# Recognition of a helical surface on a rubrerythrin family protein

A surface that mixes exposed methionines with acidic side chains poses a chemical problem: nonpolar groups gain from burial, while neighbouring carboxylates pay for the water they lose. A rubrerythrin family protein from Bacteroidota presented such a site to a 65-residue, two-helix minibinder.

Target sequence: MATGTKTRSNARSAQTEGLPNEKFQALFMAELKDIYWAEKHLYKFLQKIQKYISTHQLLMTVADHEAETAIHIERLEEVFALMDKKPSGQKCEAMAGLIHEAQDFIDDTDAMVRDAALIISLQKMEHYEIASYGSLRTLAAMMNKPRASDILGTTLLEEKDADSMLTNIAETSVNEEAVME

Starting binder: TLIEELIRLIKLLKELIKELEEEDEEDGGGGDSRKRRQNRFIIRQLIKRLIRQIKYLIKKIKESQ

Predicted complex (target, then binder):
Amino acid sequence: MATGTKTRSNARSAQTEGLPNEKFQALFMAELKDIYWAEKHLYKFLQKIQKYISTHQLLMTVADHEAETAIHIERLEEVFALMDKKPSGQKCEAMAGLIHEAQDFIDDTDAMVRDAALIISLQKMEHYEIASYGSLRTLAAMMNKPRASDILGTTLLEEKDADSMLTNIAETSVNEEAVME
Amino acid sequence: TLIEELIRLIKLLKELIKELEEEDEEDGGGGDSRKRRQNRFIIRQLIKRLIRQIKYLIKKIKESQ
């Protein structure tokens, strides 16, 4: 009659032991430490480069984004707290490489071409952050951490807006002036 | 500090508001009217972003008291 009652269909306990969730949490924490390091170093870089910027609109945009990046760092510290962890960074090789390349451009270019080179570098950094925050937001949602996901999503939108601002400056003022030199 | 950052942002906001007022006072007949419209757009976006950031810093300063 009903001999199929010993099916292995009920593995809910094994599924709820959190093996995939623990690996998602480890991935999330690794990426969180990575972006934390990246934001702290971007903050310092944004401060450093302002003296090299010739275009007023770019200077104001970078100064504004520096302040915004300080807020992003504070939000990341809130996300660490939501995960019951102390804030800590792990070296982000991608951001370190992007900063290194940007510093080389500062040394190698004329004032107007330098502004264009800085925009290129800054947009690469923004796109790295857009990818990172998008992934972190998704992972937080998958781990049922909706407050962390909301915080990360707020920063994601701000990074997309910063990238859009840089595109507008590049297409209207800085790149036109650099070509004329 | 948060207070130092707030002061810096208020100074930047004042500068941008002054620039926006200067752009709004221009005649409509300049040869760079598209460039002036784009400059006004950029300045307005920066002002909006600064206001949000200032509100956030004020909130954090109040919470630290």

Initially, the binder's first helix laid leucines against target Met60, Ala63 and Ala67. On its second helix, Leu46 lay between target Met60 and Met165, and Arg49 paired with target Asp64, Glu68 and Asp161.

Every structure and outcome here was computed, not measured. In each round a script made substitutions in the reference, the best design up to that point.

## Round 1. Positions 39 and 46

With aspartate in place of Asn39 and glutamate in place of Leu46, both on the binder's second helix, predicted binding was reduced. No reliable pose emerged. Asn39 had only grazed target Gln57, whereas Leu46 had nestled against Met60, Thr61, Asp64 and Met165. A carboxylate in that partly nonpolar, already acidic setting was plausibly costly, although the substitutions were not separated.

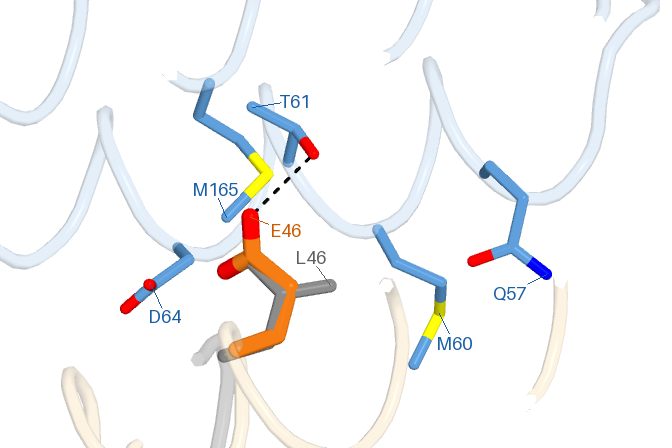
Glutamate (orange) in place of binder Leu46 (gray), with target Met60, Asp64 and Met165 (blue). The close-ups each come from a single predicted structure, whose polar contacts are dashed; the text follows the consensus of the predictions, so the two can differ.

## Round 2. Positions 9, 19, 45 and 53

Computationally, the binder carrying alanine in place of Leu9, histidine in place of Glu19, isoleucine in place of Gln45 and glutamate in place of Gln53 bound less favorably than the reference. Leu9 had touched target Ala67 and Gln45 target Met165, while Glu19 and Gln53 had hydrogen-bonded to target His56 and Asp64, respectively. The variant's placement was uncertain, and no single substitution could be blamed.

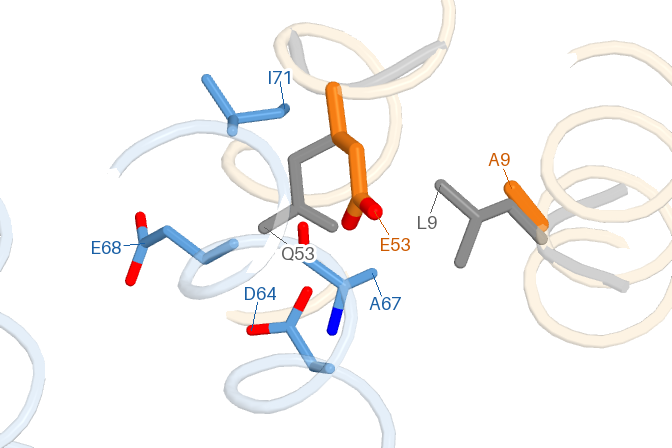
Glutamate in place of binder Gln53 and alanine in place of Leu9, overlaid on the reference pose with target Asp64, Ala67 and Glu68.

## Round 3. Position 50

For tryptophan in place of binder Leu50, the prediction was weaker binding. The leucine had rested against target Asp64. The much larger indole may not have fitted there, but no dependable pose was available to show it.

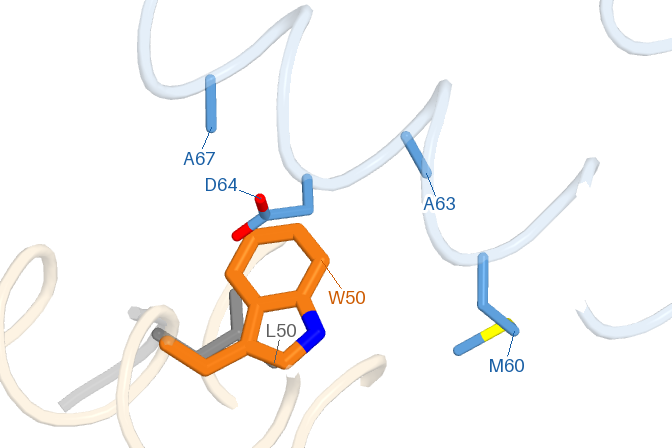
Tryptophan in place of binder Leu50, with target Met60, Ala63, Asp64 and Ala67.

## Round 4. Positions 42 and 53

Against the target, the variant with phenylalanine in place of Ile42 and methionine in place of Gln53 was predicted to outperform the reference. Phe42 kept the contact with target Met165 and also reached Gln57 and Ile169. Met53 gave up hydrogen bonding to target Asp64 but lay along Asp64, Ala67, Glu68 and Ile71. Broader packing apparently outweighed that loss and binder Leu46's separation from target Thr61. Both substitutions were carried forward, their individual shares unknown.

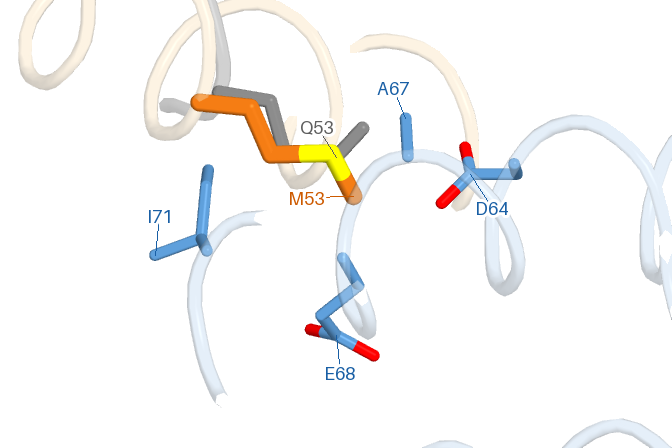
Methionine in place of binder Gln53, with target Asp64, Ala67, Glu68 and Ile71.

## Round 5. Position 53

Once arginine stood in place of binder Met53, expected affinity was lower, and the complex was poorly defined. Target Asp64 and Glu68 might seem to invite a cation, but methionine had also covered Ala67 and Ile71, a patch that probably suited an uncharged side chain.

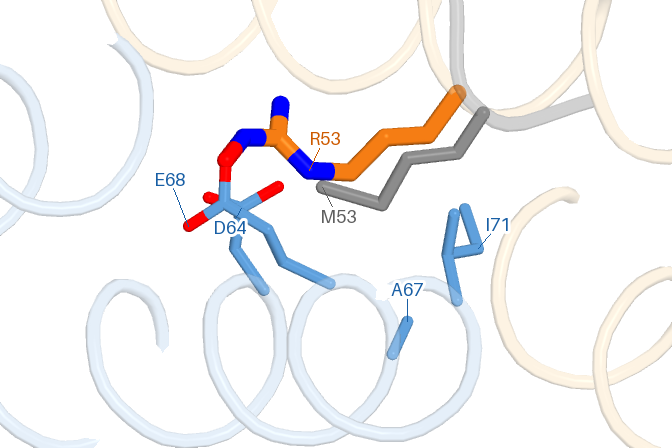
Arginine in place of binder Met53, with target Asp64, Ala67, Glu68 and Ile71.

## Round 6. Positions 2 and 9

With alanine in place of Leu2 and isoleucine in place of Leu9 on the binder's first helix, the modelled interaction was severely undermined. Leu2 had brushed target Glu74 and Leu9 had rested on target Ala67, but the variant found no convincing position. Lost nonpolar bulk or branching near the backbone may have disturbed the helix's packing.

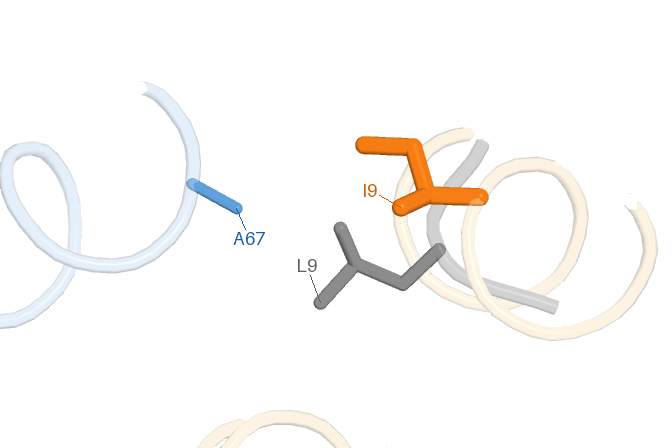
Isoleucine in place of binder Leu9, overlaid on the reference pose with target Ala67.

## Round 7. Position 45

With arginine in place of binder Gln45, predicted binding improved. Glutamine had scarcely reached target Met165 in the reference. Arginine lay against it, formed a salt bridge with target Asp161 and hydrogen-bonded to Ser164. Combining packing with a polar contact seemed to suit this spot, and Arg45 was kept.

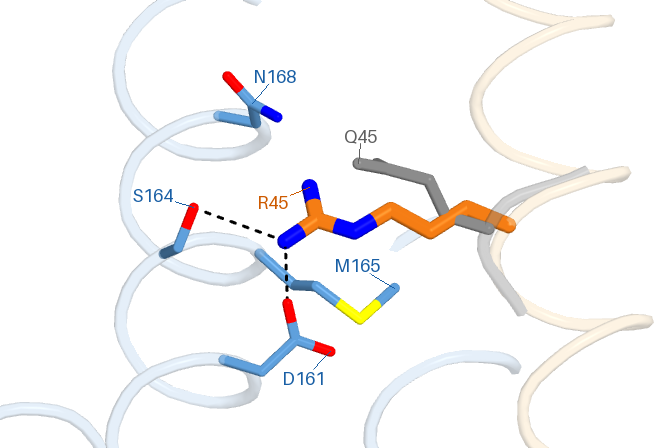
Arginine in place of binder Gln45, with target Asp161, Ser164 and Met165.

## Round 8. Position 42

Computationally, the binder carrying threonine in place of Phe42 bound far less favorably than the reference, without a trustworthy pose. The ring had spanned target Gln57, Met165 and Ile169, a surface that a small polar side chain presumably could not cover.

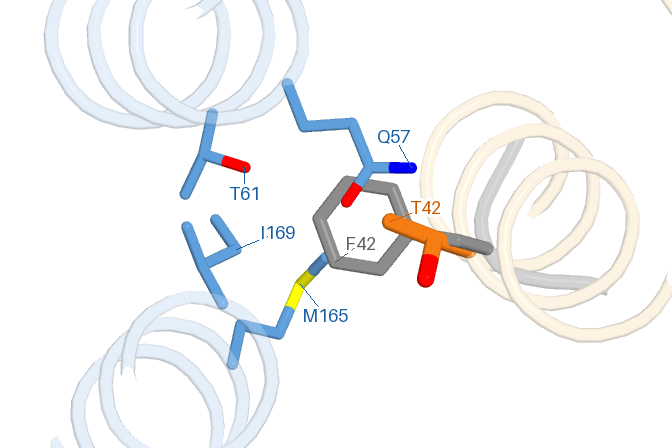
Threonine in place of binder Phe42, with target Gln57, Met165 and Ile169.

## Round 9. Position 43

For tyrosine in place of binder Ile43, the prediction was much weaker binding. Isoleucine had made no persistent target contact, and the variant could not be placed reliably, so the contacts left this result unexplained.

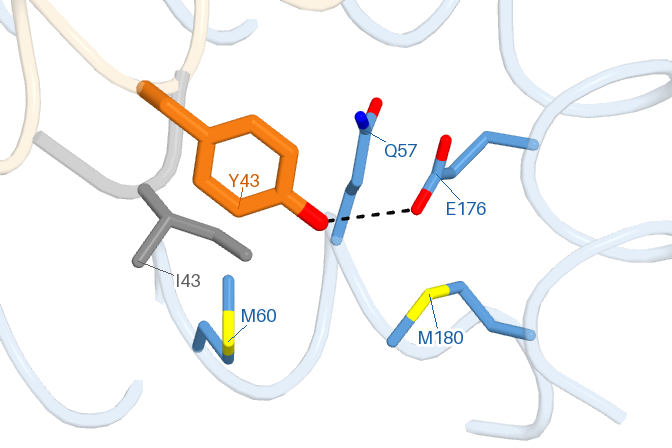
Tyrosine in place of binder Ile43, with target Gln57, Met60, Glu176 and Met180.

## Round 10. Position 13

Against the target, the variant with isoleucine in place of Leu13 was predicted to perform about on par with the reference. Neither isomer steadily engaged the target from this first-helix position, and the substitution was not adopted in this round.

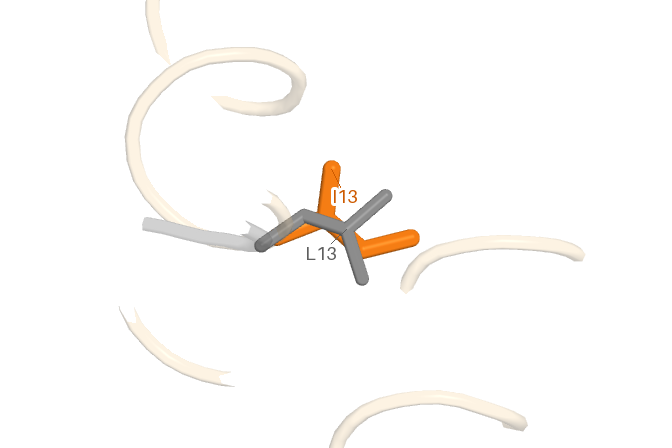
Isoleucine in place of binder Leu13, with no target residue near enough to draw.

## Round 11. Positions 5, 13, 43 and 58

Once the binder had lysine in place of Glu5, isoleucine in place of Leu13, tyrosine in place of Ile43 and valine in place of Ile58, expected affinity was higher. Glu5 had rested on target Ala70, whereas Lys5 formed a salt bridge with target Glu74. Binder Tyr43 skimmed target His56, Gln57 and Met60, while positions 13 and 58 still lacked steady contacts. Binder Arg8 gained a hydrogen bond to the target's own Tyr43, and Leu46 regained target Thr61, but Leu9 and Leu12 left target Ala67 and Met60, respectively.

Charge reversal beside an acidic surface was a plausible contributor, though never isolated. All four substitutions were retained, including the tyrosine that had fared badly alone.

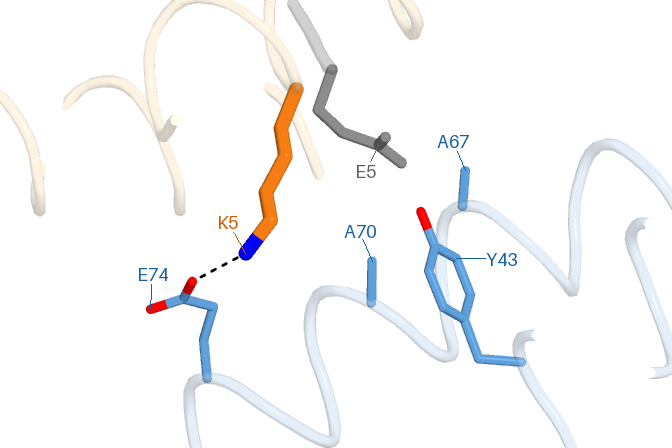
Lysine in place of binder Glu5, with target Tyr43, Ala67, Ala70 and Glu74.

## Round 12. Positions 39 and 43

With glutamate in place of binder Asn39 and phenylalanine in place of binder Tyr43, the modelled interaction was greatly weakened. Phe43 settled against target Gln57 and Met60, and Phe42 gained target Thr61. However, position 39 lost its hydrogen bond to target Gln57, and binder Lys35 its salt bridge with target Glu176. The added packing apparently could not repay these polar losses.

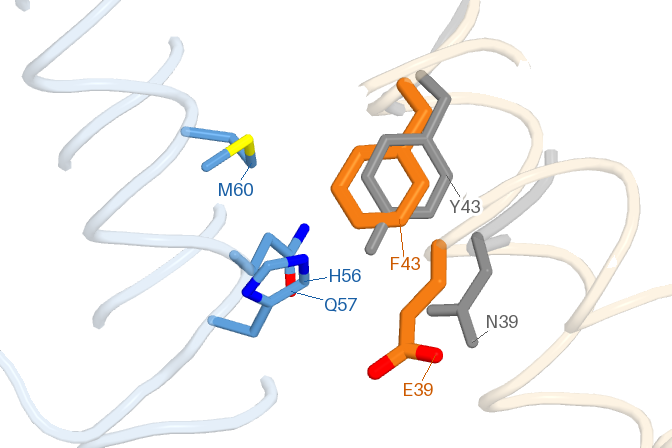
Phenylalanine in place of binder Tyr43 and glutamate in place of Asn39, with target His56, Gln57 and Met60.

## Round 13. Position 1

With serine in place of binder Thr1, predicted binding was essentially unchanged. Neither residue made lasting target contact from the end of the chain, and the reference kept threonine.

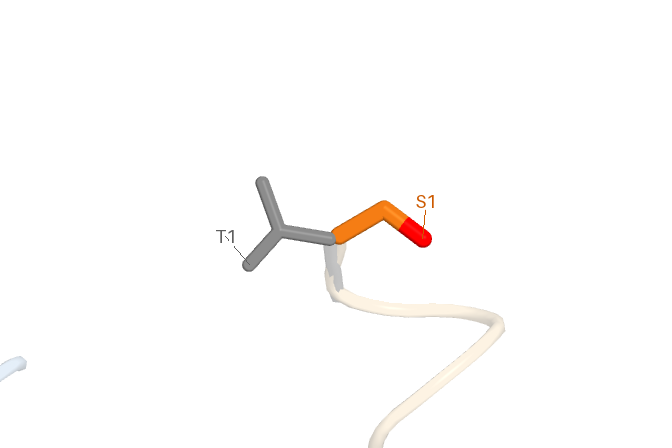
Serine in place of binder Thr1, with no target residue near enough to draw.

## Round 14. Position 43

Computationally, the binder carrying lysine in place of Tyr43 bound less favorably than the reference. Tyrosine's light contacts with target His56, Gln57 and Met60 disappeared. Binder Asn39 lost its hydrogen bond to target Gln57 and Leu46 left target Thr61, although Lys5 gained target Ala70. The ring may have helped seat its neighbours in this background.

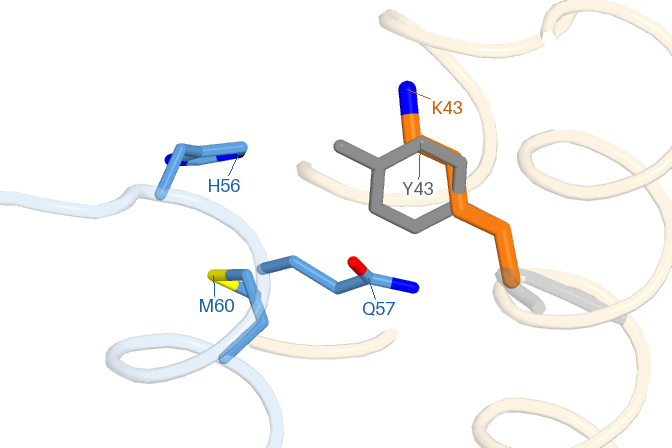
Lysine in place of binder Tyr43, with target His56, Gln57 and Met60.

## Round 15. Position 45

For tyrosine in place of binder Arg45, the prediction was stronger binding. The salt bridge to target Asp161 and hydrogen bond to Ser164 gave way to a hydrogen bond with Asp161 and packing against Asp161 and Met165, suggesting that positive charge was dispensable here.

The binder also shifted. Its Leu2 and Leu6 met target Ala67, Lys5 exchanged target Glu74 for Glu66, and Leu12 left target Ala63, so the gain may not have been purely local. This variant became the reference.

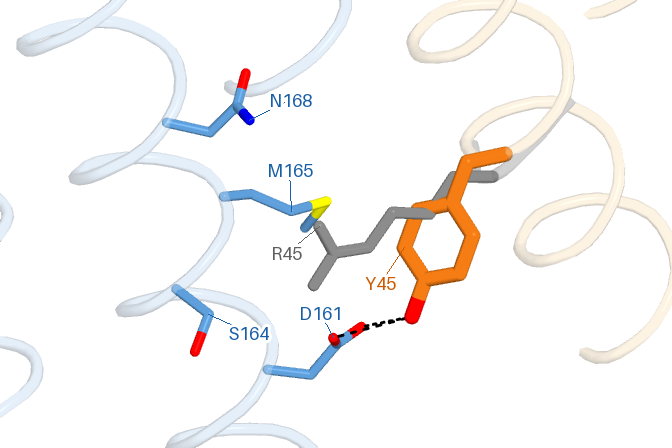
Tyrosine in place of binder Arg45, with target Asp161, Ser164 and Met165.

## Round 16. Positions 39 and 45

Against the target, the variant with glutamate in place of Asn39 and arginine in place of Tyr45 was predicted to perform far worse than the reference. Arg45 recovered its former contacts, and the first helix's rearrangement was largely reversed. Glu39 grazed target Gln57, where Asn39 had grazed both Gln57 and Glu176. The loss exceeded the preceding gain, suggesting an additional penalty from Glu39, perhaps repulsion by target Glu176.

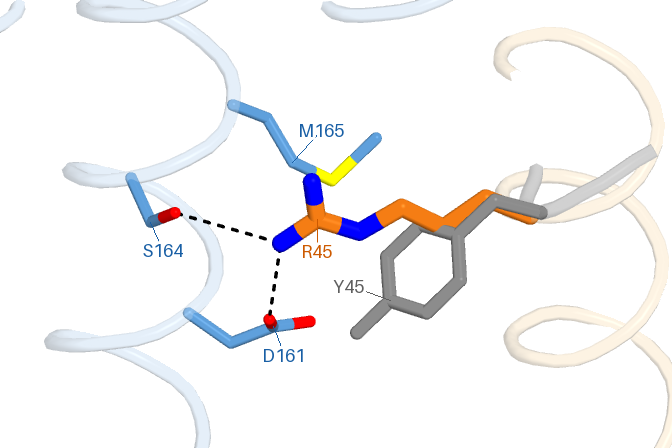
Arginine in place of binder Tyr45, with target Asp161, Ser164 and Met165.

## Round 17. Positions 39 and 50

Once the binder had glutamate in place of Asn39 and proline in place of Leu50, expected affinity was far lower, with no well-defined pose. Leu50 had lain against target Asp64. Proline, lacking a backbone amide hydrogen, probably disrupted the second helix, though Glu39 may also have contributed.

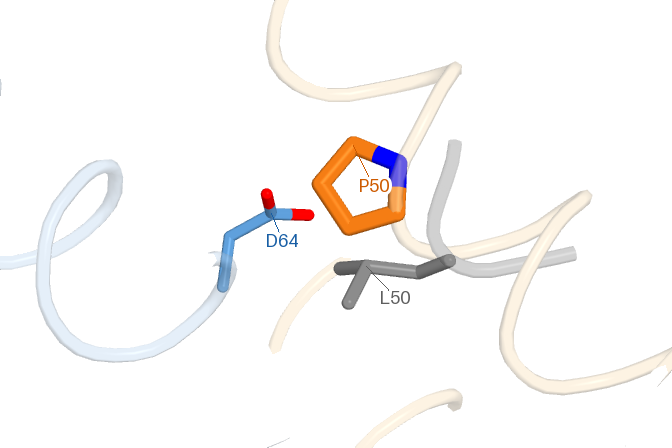
Proline in place of binder Leu50, overlaid on the reference pose with target Asp64.

## Round 18. Positions 46, 50, 56 and 60

With phenylalanine in place of Leu46, tyrosine in place of Leu50 and arginines in place of Tyr56 and Lys60, the binder's modelled interaction was severely undermined. Both leucines had contacted target Asp64, Tyr56 had covered target Ile71, and Lys60 had paired with target Glu78. The new rings may have crowded the centre of the interface, but an uncertain pose left the cause open.

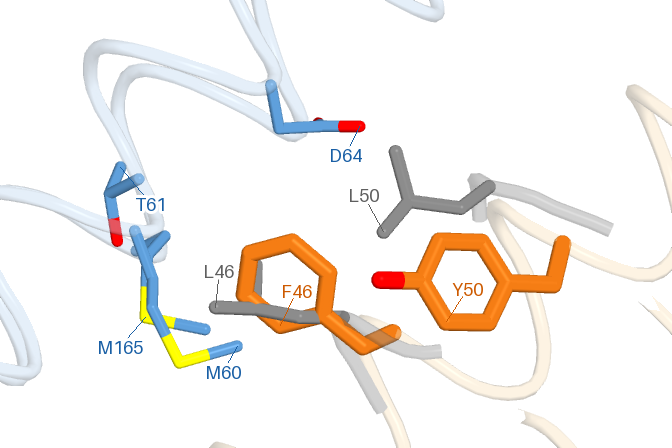
Phenylalanine in place of binder Leu46 and tyrosine in place of Leu50, with target Met60, Thr61, Asp64 and Met165.

## What the predictions favored

The design from round 15 was the best overall, with a confidently modelled interface and far better predicted binding than the start. It carried Lys5, Ile13, Phe42, Tyr43, Tyr45, Met53 and Val58.

Final binder: TLIEKLIRLIKLIKELIKELEEEDEEDGGGGDSRKRRQNRFFYRYLIKRLIRMIKYLVKKIKESQ

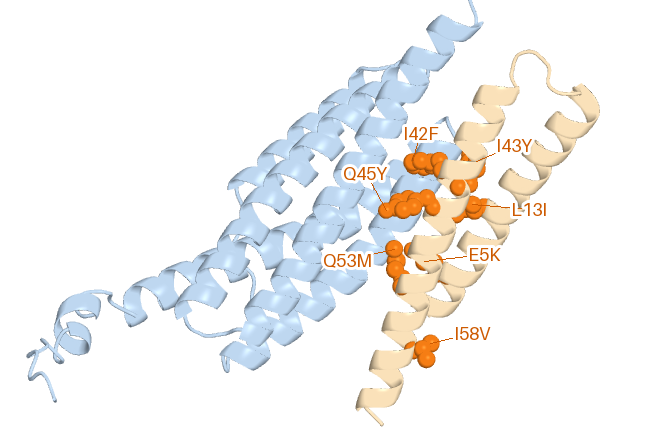
The final complex, with the target pale blue, the binder pale orange and side chains that differ from the start as orange spheres.

The predictions favored a second helix that combined broad packing with polar partners for the target's acids. On the binder, this meant an aromatic ring at 42 over target Met165 and Ile169, tyrosine at 45 to engage target Asp161 and Met165, leucines at 46 and 50 beside target Asp64, and flexible, uncharged methionine at 53 across target Ala67 and Ile71. The first helix covered target Met60 with aliphatic side chains at 9, 13 and 16. Binder Lys5, Arg49 and Lys60 supplied salt bridges, although none was tested alone.

The predictions disfavored a small polar residue at binder position 42, charge at 53, and large rings or proline at 50. Acids at 39 or 46 appeared only in poorer variants, always alongside other substitutions. Tyrosine at 43 was accepted only in combination, so its value appeared to depend on the surrounding sequence.